# Replacements in a nanobody against a nitrite reductase subunit

The target is the small subunit of nitrite reductase (NAD(P)H) from Gammaproteobacteria.

Target sequence: MTHSTTWTTVCSQNDLVPNSGICALVKDVQIALFYVEKEQDVFAIANHDPFSQANVLSRGLIGSKGDDLFVASPVYKQHFCLKSGRCLDDENTHIQSWPAQIKNGEVQVLF

Starting nanobody, numbered sequentially along the chain: EVQLVESGGGLVQPGRSLTLSCAASGFDVIYWRMGWYRQAPGKQRELVAAIIGGYTDYADSVKGRFTISRDNAKNSIYLQMNSLRPEDTALYYCAKFLPWAYDLDDPGSVDYWGQGTQVTVSS

Here is the predicted structure of the unmutated complex.
Amino acid sequence: MTHSTTWTTVCSQNDLVPNSGICALVKDVQIALFYVEKEQDVFAIANHDPFSQANVLSRGLIGSKGDDLFVASPVYKQHFCLKSGRCLDDENTHIQSWPAQIKNGEVQVLF
Amino acid sequence: EVQLVESGGGLVQPGRSLTLSCAASGFDVIYWRMGWYRQAPGKQRELVAAIIGGYTDYADSVKGRFTISRDNAKNSIYLQMNSLRPEDTALYYCAKFLPWAYDLDDPGSVDYWGQGTQVTVSS
């Protein structure tokens, strides 16, 4: 194995805002990071909202529906699953997601 | 529906150049890890090049000769192949990676494949 994704530090745990999003720039890719306090877990999805064509998802509102944690886009309110990146309102729309973790005080994505 | 359509393959002499194209539909190439794999007769598919955002990676055997690129307006990726050698002869596949892909040398990291375009380098 000579080519792999790697756990990449994108910010400090202290940069996270509970139950809200922040945006990190990783190798020219804007990643929206969400810390969901009740899960004590961090999620990473693309910051680009394909419906509004704007880099806004980190500003969205987090919610839950059944077992799905989601963000609602601030523009047209489509919901994106934080784990998978699937749009809950349109089965044909899927944005990039990344495995994410907090390790030794650092927020990392598998990039 | 996700589709990947490769083009640009053909028969070329050693030392010449060729550009492969992959037109994507059903998703935006800018936000996903994409790549080219190749399969020579009797061999396993092997990674040639990968791209995500501004990051690119290449198999050692093609580094310095091949360049992967992306055109967001055309929703396409390309493989510019220079200084072609007989050992580059293979069926070349465009690939969209799984979001959780780890080992990019493993074809199991791929979500969707194109149908492939044949490149033959021969005198």

Nothing here is measured in a lab: every structure and outcome is a computed prediction.

## Trial 1: W100N/Y102V

Would one anticipate W100N/Y102V to bind less well than the parent sequence, meaning the best design so far?

Prediction: No, far better binding is anticipated. In the binder's CDR3 loop, W100 has no stable partner, whereas N100 grazes target Q96 and S97. V102 gives up the tyrosine's packing against target M1 but still hydrogen-bonds to T5 through its backbone. Smaller side chains may help the loop settle, though neither replacement can be credited alone. Both carry forward.

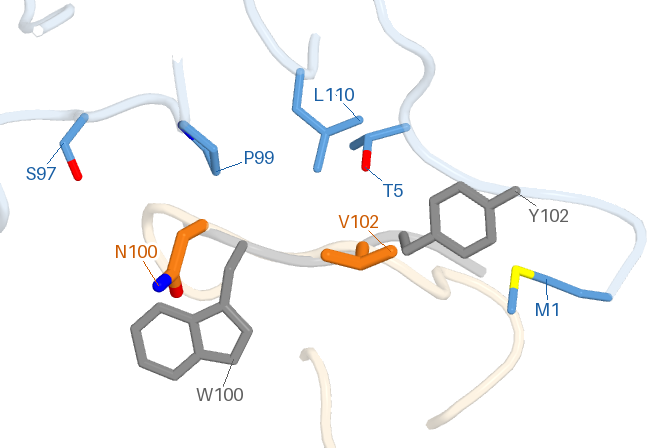
W100N/Y102V near target M1, T5 and S97, with old side chains gray, new ones orange and target residues blue. In every panel, a dashed line is a polar contact in that particular model; the discussion ignores those that don't recur across predictions.

## Trial 2: A101Q/D103Y

Would A101Q/D103Y be a step backward for this binder?

Prediction: Yes, modelled binding worsens. In CDR3, Q101 keeps alanine's backbone hydrogen bond to target T5, while position 103 shifts its packing from target M1 to S4. Binder N100 gains hydrogen bonds to target S97 and W98, but binder P99 loses its bond to target Q96. The exchange appears unfavorable, and the parent sequence stays.

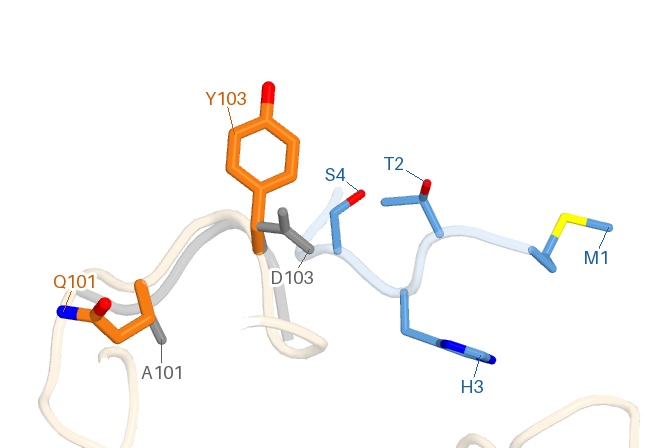
A101Q/D103Y beside target M1 through S4.

## Trial 3: V102E/D103L

Should the V102E/D103L variant bind worse than the parent sequence?

Prediction: Yes, it is expected to bind far worse. In the parent's CDR3, V102 pairs with the backbone of target T5 and D103 rests against target M1. Moving the negative charge may disturb this stretch, but the variant cannot be placed reliably, and it is dropped.

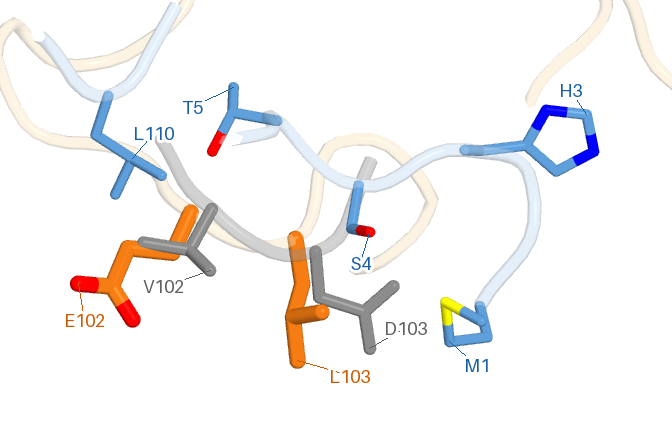
V102E/D103L with target M1, T5 and L110.

## Trial 4: Y31R/K96T

How would Y31R/K96T change the interaction with the target?

Prediction: It would greatly weaken the modelled interaction. Binder Y31, in CDR1, packs against and hydrogen-bonds to target H48, while K96 in CDR3 has no consistent target contact. Flexible, charged arginine may be a poor substitute for the ring, but without a trustworthy pose either replacement could be responsible. Neither is kept.

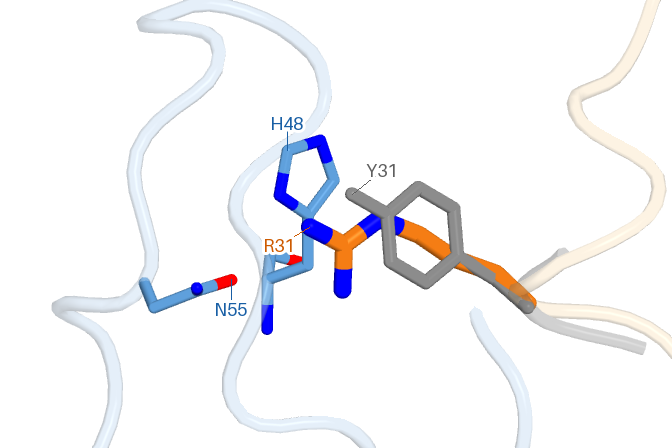
Y31R laid onto the parent's pose, near target H48 and N55.

## Trial 5: Y31F/P99S

Will the target be bound less tightly after Y31F/P99S?

Prediction: No, tighter binding is predicted. F31 loses the hydrogen bond to target H48 but keeps the packing, suggesting that the ring matters more than the hydroxyl. In CDR3, S99 trades proline's packing on target H94 and backbone bond to Q96 for light contact with target Q96, S97 and P99. These contacts do not explain the gain. Both replacements join the parent sequence.

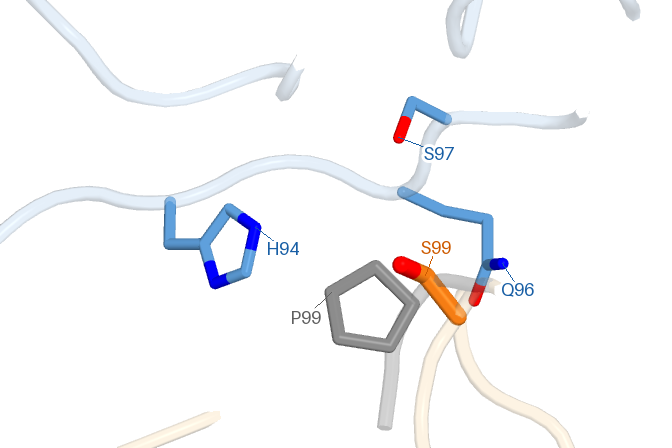
P99S beside target H94, Q96 and S97.

## Trial 6: Y55K

Would one anticipate weaker binding from Y55K?

Prediction: Yes, far weaker binding is anticipated. In CDR2, the parent's Y55 lies against target K27. Lysine removes that aromatic surface and could bring like charges together, although no dependable structure confirms this. Tyrosine stays.

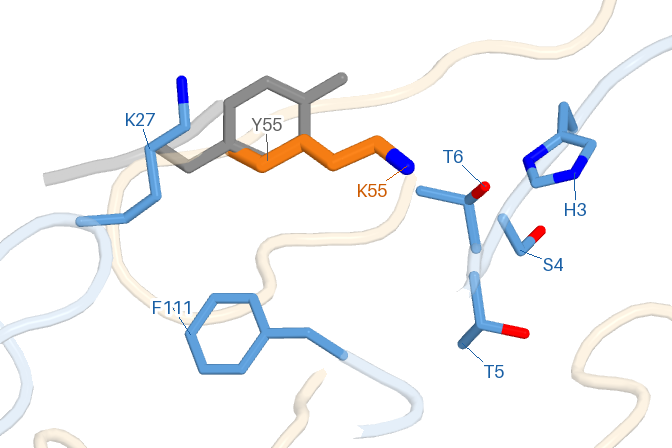
Y55K with target K27, F111 and H3 through T6.

## Trial 7: D103E

Would D103E set this binder back?

Prediction: No, in computed terms it is more like standing still. The longer acid leaves target M1 and brushes T2, H3 and S4. Binder D57 and S99 gain hydrogen bonds to target H3 and S97 respectively, while binder D105 loses a bond to H3. These shifts may cancel out, and D103 is retained.

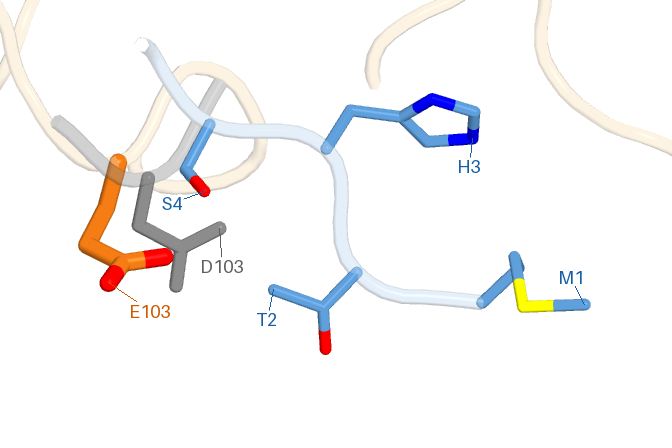
D103E alongside target M1 through S4.

## Trial 8: G53Y/G54Q

Should G53Y/G54Q bind worse than the parent sequence?

Prediction: Yes, far worse binding is expected. In CDR2, Y53 packs against target V29, which glycine only skims. Q54 hydrogen-bonds to target D28 but loses glycine's backbone pairing with K27. New bonds from binder W32 and Y55 to the target backbone apparently cannot compensate, so the pair is discarded.

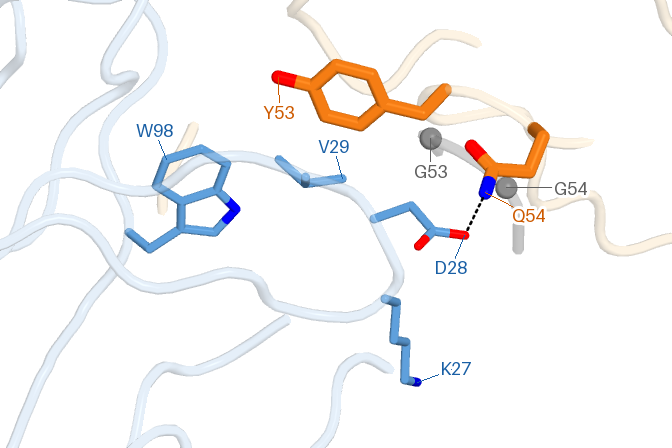
G53Y/G54Q near target K27, D28 and V29.

## Trial 9: I52V/A59V

How would I52V/A59V affect the interaction?

Prediction: It would sharply weaken predicted binding. In the parent's CDR2, I52 sits against target F111 and A59 just reaches target H3. Valine might leave a gap at the first site or crowd the second, but the variant's placement is too uncertain to tell. The parent sequence stands.

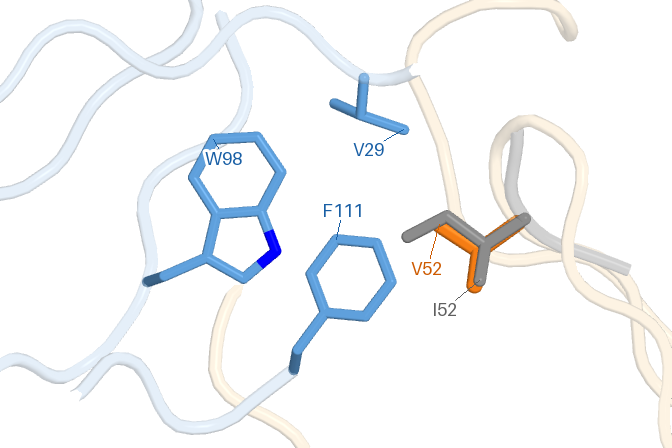
I52V with target V29, W98 and F111.

## Trial 10: S99F/D103L

Will the target be held less tightly after S99F/D103L?

Prediction: Yes, much less tightly, as modelled. Despite its size, F99 adds only a glancing contact with target K83 to those serine makes. L103 gives up packing on target M1 and merely skirts T2 through S4. Both hydrophobic side chains seem to find little to bury against among these largely polar neighbors, and neither is kept.

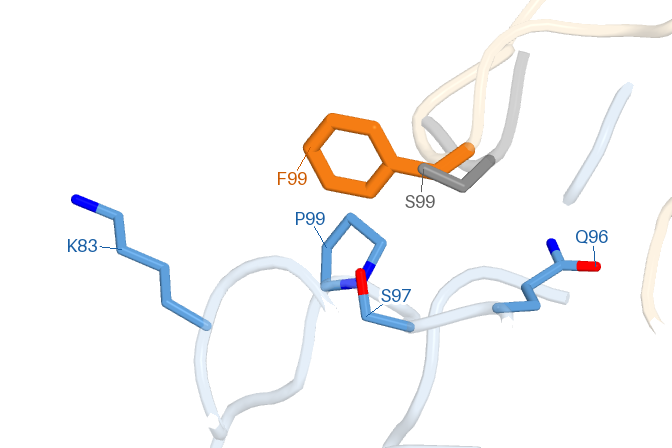
S99F near target K83, Q96, S97 and P99.

## Trial 11: A59T

Would one anticipate A59T to bind less well than the parent sequence?

Prediction: No, comparable binding is anticipated. Like alanine, threonine only grazes target H3, suggesting that this CDR2 position is peripheral. Since threonine resembles valine in shape, I52V becomes the likelier cause of the loss in trial 9. A59 stays.

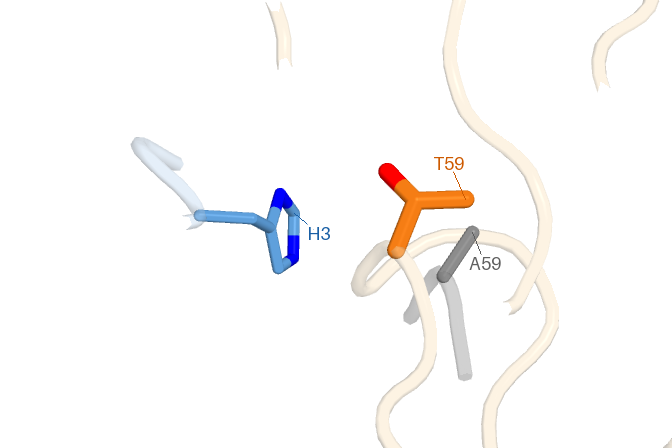
A59T beside target H3.

## Trial 12: G53I/S99D

Would G53I/S99D be a step backward?

Prediction: Yes, computed binding worsens greatly. The parent's G53 lightly contacts target K27 and V29, and its S99 lies near target Q96 and S97. Branched bulk or a new charge may fit poorly there, but no reliable complex emerges to separate the two. Both are dropped.

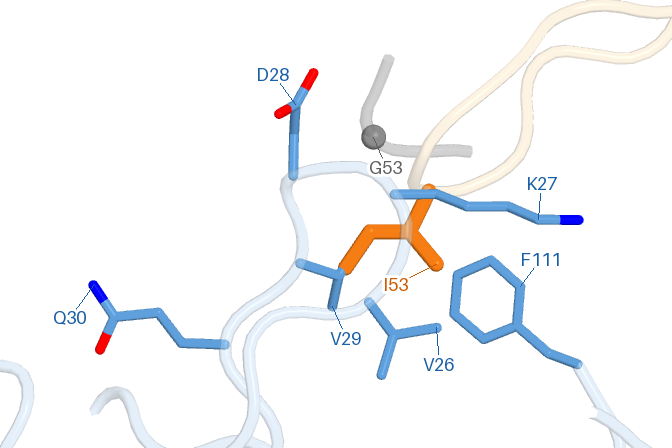
G53I laid onto the parent's pose, near target K27, D28 and V29.

## Trial 13: F31D/S99T

Should the F31D/S99T variant bind worse than the parent sequence?

Prediction: Yes, it is predicted to bind far worse. Aspartate removes the binder ring that meets target H48, and threonine adds a branch near target Q96. Losing the ring would echo trial 4, but the pose is uncertain and neither replacement is isolated. The parent sequence is unchanged.

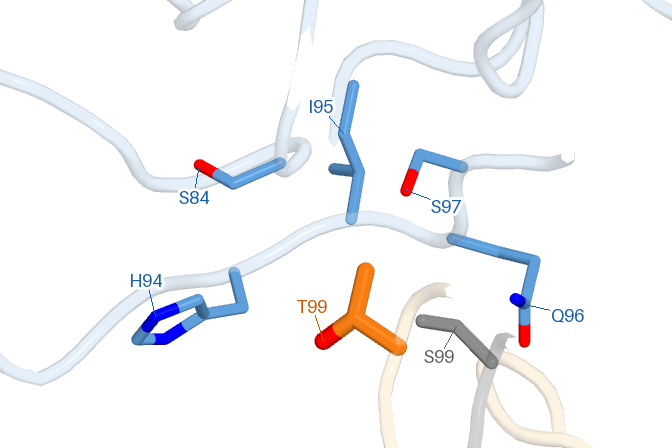
S99T with target H94 through S97.

## Trial 14: G53F

How would G53F change the interaction?

Prediction: It would substantially weaken modelled binding. F53 turns glycine's faint contact with target V29 into packing, yet binder G54 loses its backbone hydrogen bond to target K27, as in trial 8. Glycine's small size or backbone freedom probably lets CDR2 make that pairing. G53 is retained.

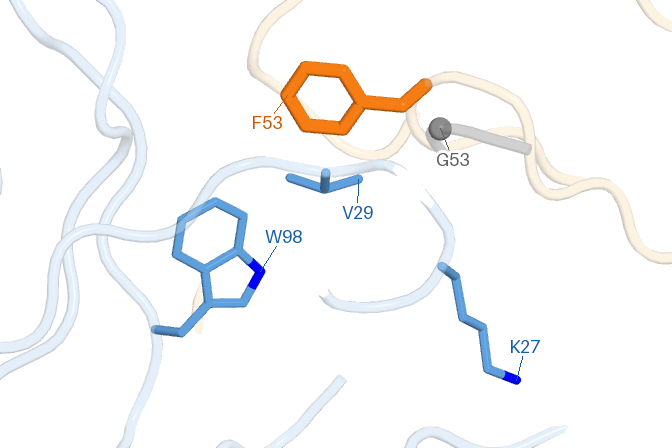
G53F near target K27, V29 and W98.

## Trial 15: G54T

Will the target be bound less tightly after G54T?

Prediction: No, tighter binding is expected. T54 preserves the backbone pairing with target K27, adds hydrogen bonding to that backbone, and packs against K27 and D28. Binder S99 also gains bonds to target S97. A short polar side chain seems to add contact without displacing the loop. G54T enters the parent sequence.

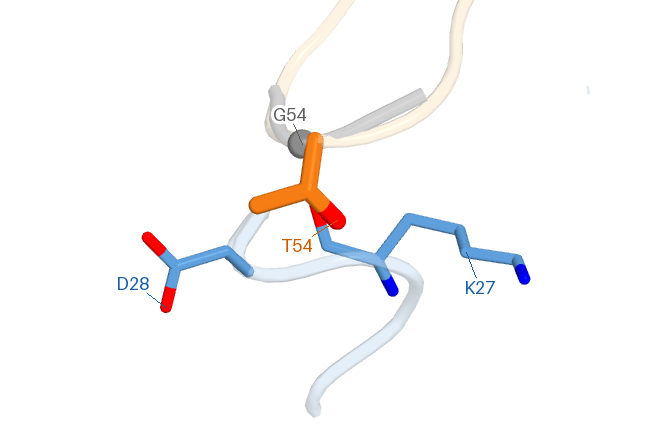
G54T beside target K27 and D28.

## Trial 16: R33L

Would one anticipate poorer binding from R33L?

Prediction: Yes, much poorer binding is anticipated. In CDR1, R33 only brushes target T5, Q96 and F111, yet the leucine variant has no convincing placement. The contacts do not explain so large a loss, though arginine might support the binder's own loops. R33 stays.

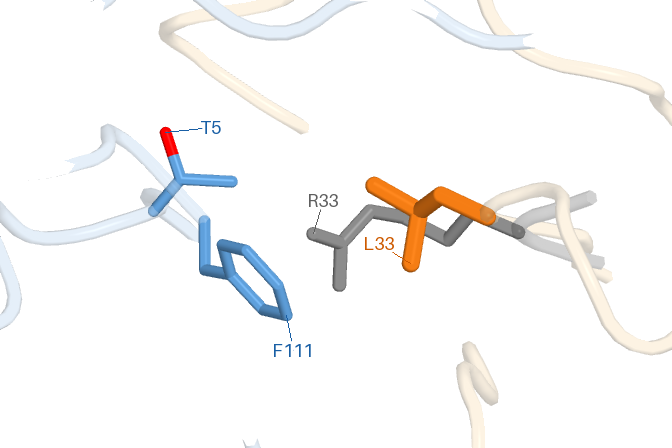
R33L with target T5 and F111.

## Trial 17: W32F

Would W32F be a step backward for this binder?

Prediction: Yes, predicted binding worsens. In CDR1, tryptophan spans target H94, I95 and Q96, while the smaller phenylalanine no longer packs against Q96. Some packing appears elsewhere, but binder S99 and A101 lose hydrogen bonds to target S97 and T5 respectively. The larger ring may help align the interface, and W32 is kept.

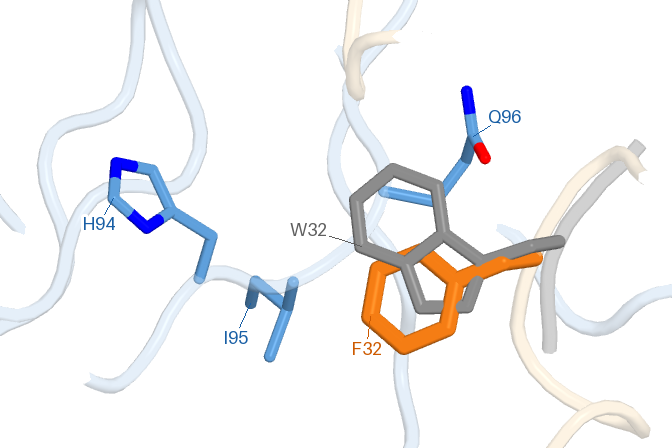
W32F beside target H94, I95 and Q96.

## Trial 18: W32Y/R33V

Should W32Y/R33V bind worse than the parent sequence?

Prediction: Yes, far worse binding is expected. The binder loses both the tryptophan covering target H94 through Q96 and the neighboring arginine. Its new contacts cannot be read with confidence, but the result agrees with the single replacements at these positions. The variant is set aside.

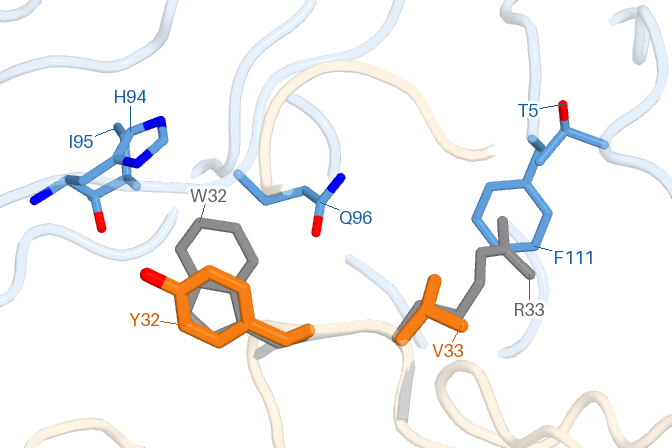
W32Y/R33V laid onto the parent's pose, near target T5, H94 through Q96 and F111.

## Trial 19: A101F/D105T

How would A101F/D105T alter the interaction?

Prediction: It would greatly weaken computed binding. In the parent's CDR3, D105 hydrogen-bonds to the backbone and side chains of target T2 and H3, and the backbone of A101 bonds to target T5. Threonine probably cannot reproduce the carboxylate's network, and phenylalanine may crowd the loop, but no credible pose settles the cause. Neither carries forward.

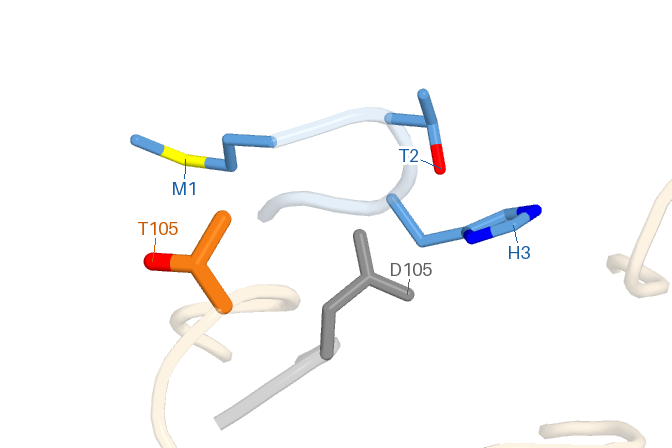
D105T laid onto the parent's pose, near target M1, T2 and H3.

## What this target wants from a binder

The best design in the series is Y31F/G54T/P99S/W100N/Y102V. It has a confidently modelled interface and is predicted to bind far better than the start.

Final sequence: EVQLVESGGGLVQPGRSLTLSCAASGFDVIFWRMGWYRQAPGKQRELVAAIIGTYTDYADSVKGRFTISRDNAKNSIYLQMNSLRPEDTALYYCAKFLSNAVDLDDPGSVDYWGQGTQVTVSS

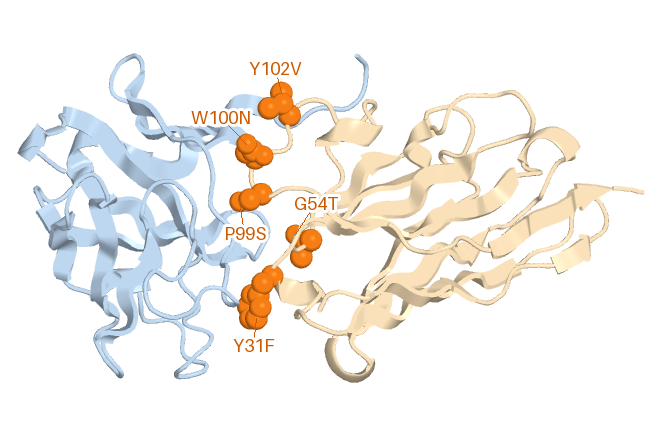
The final complex, with the target pale blue, the binder pale orange and side chains that differ from the start as orange spheres.

The predictions favor a CDR3 that follows the target's N-terminus. Binder A101, V102 and L104 bond through their backbones to target T5 and H3, while D105 engages T2 and H3, with binder L47 and Y58 also meeting H3. Small polar residues suit binder positions 99 and 100, near target Q96 and S97, and either acid serves at 103.

In CDR1, they favor phenylalanine at 31 against target H48, tryptophan at 32 across target H94 through Q96, and arginine at 33 despite its sparse contacts. In CDR2, they favor isoleucine at 52 against target F111, glycine at 53, and threonine at 54 and tyrosine at 55 around target K27.

They disfavor bulk at binder position 53, lysine at 55 and leucine at 33. Variants that lose the ring at 31, the acid at 103 or the aspartate at 105 also fare poorly, though only paired replacements support those warnings. Above all, the predictions favor added packing that leaves the existing backbone hydrogen bonds intact.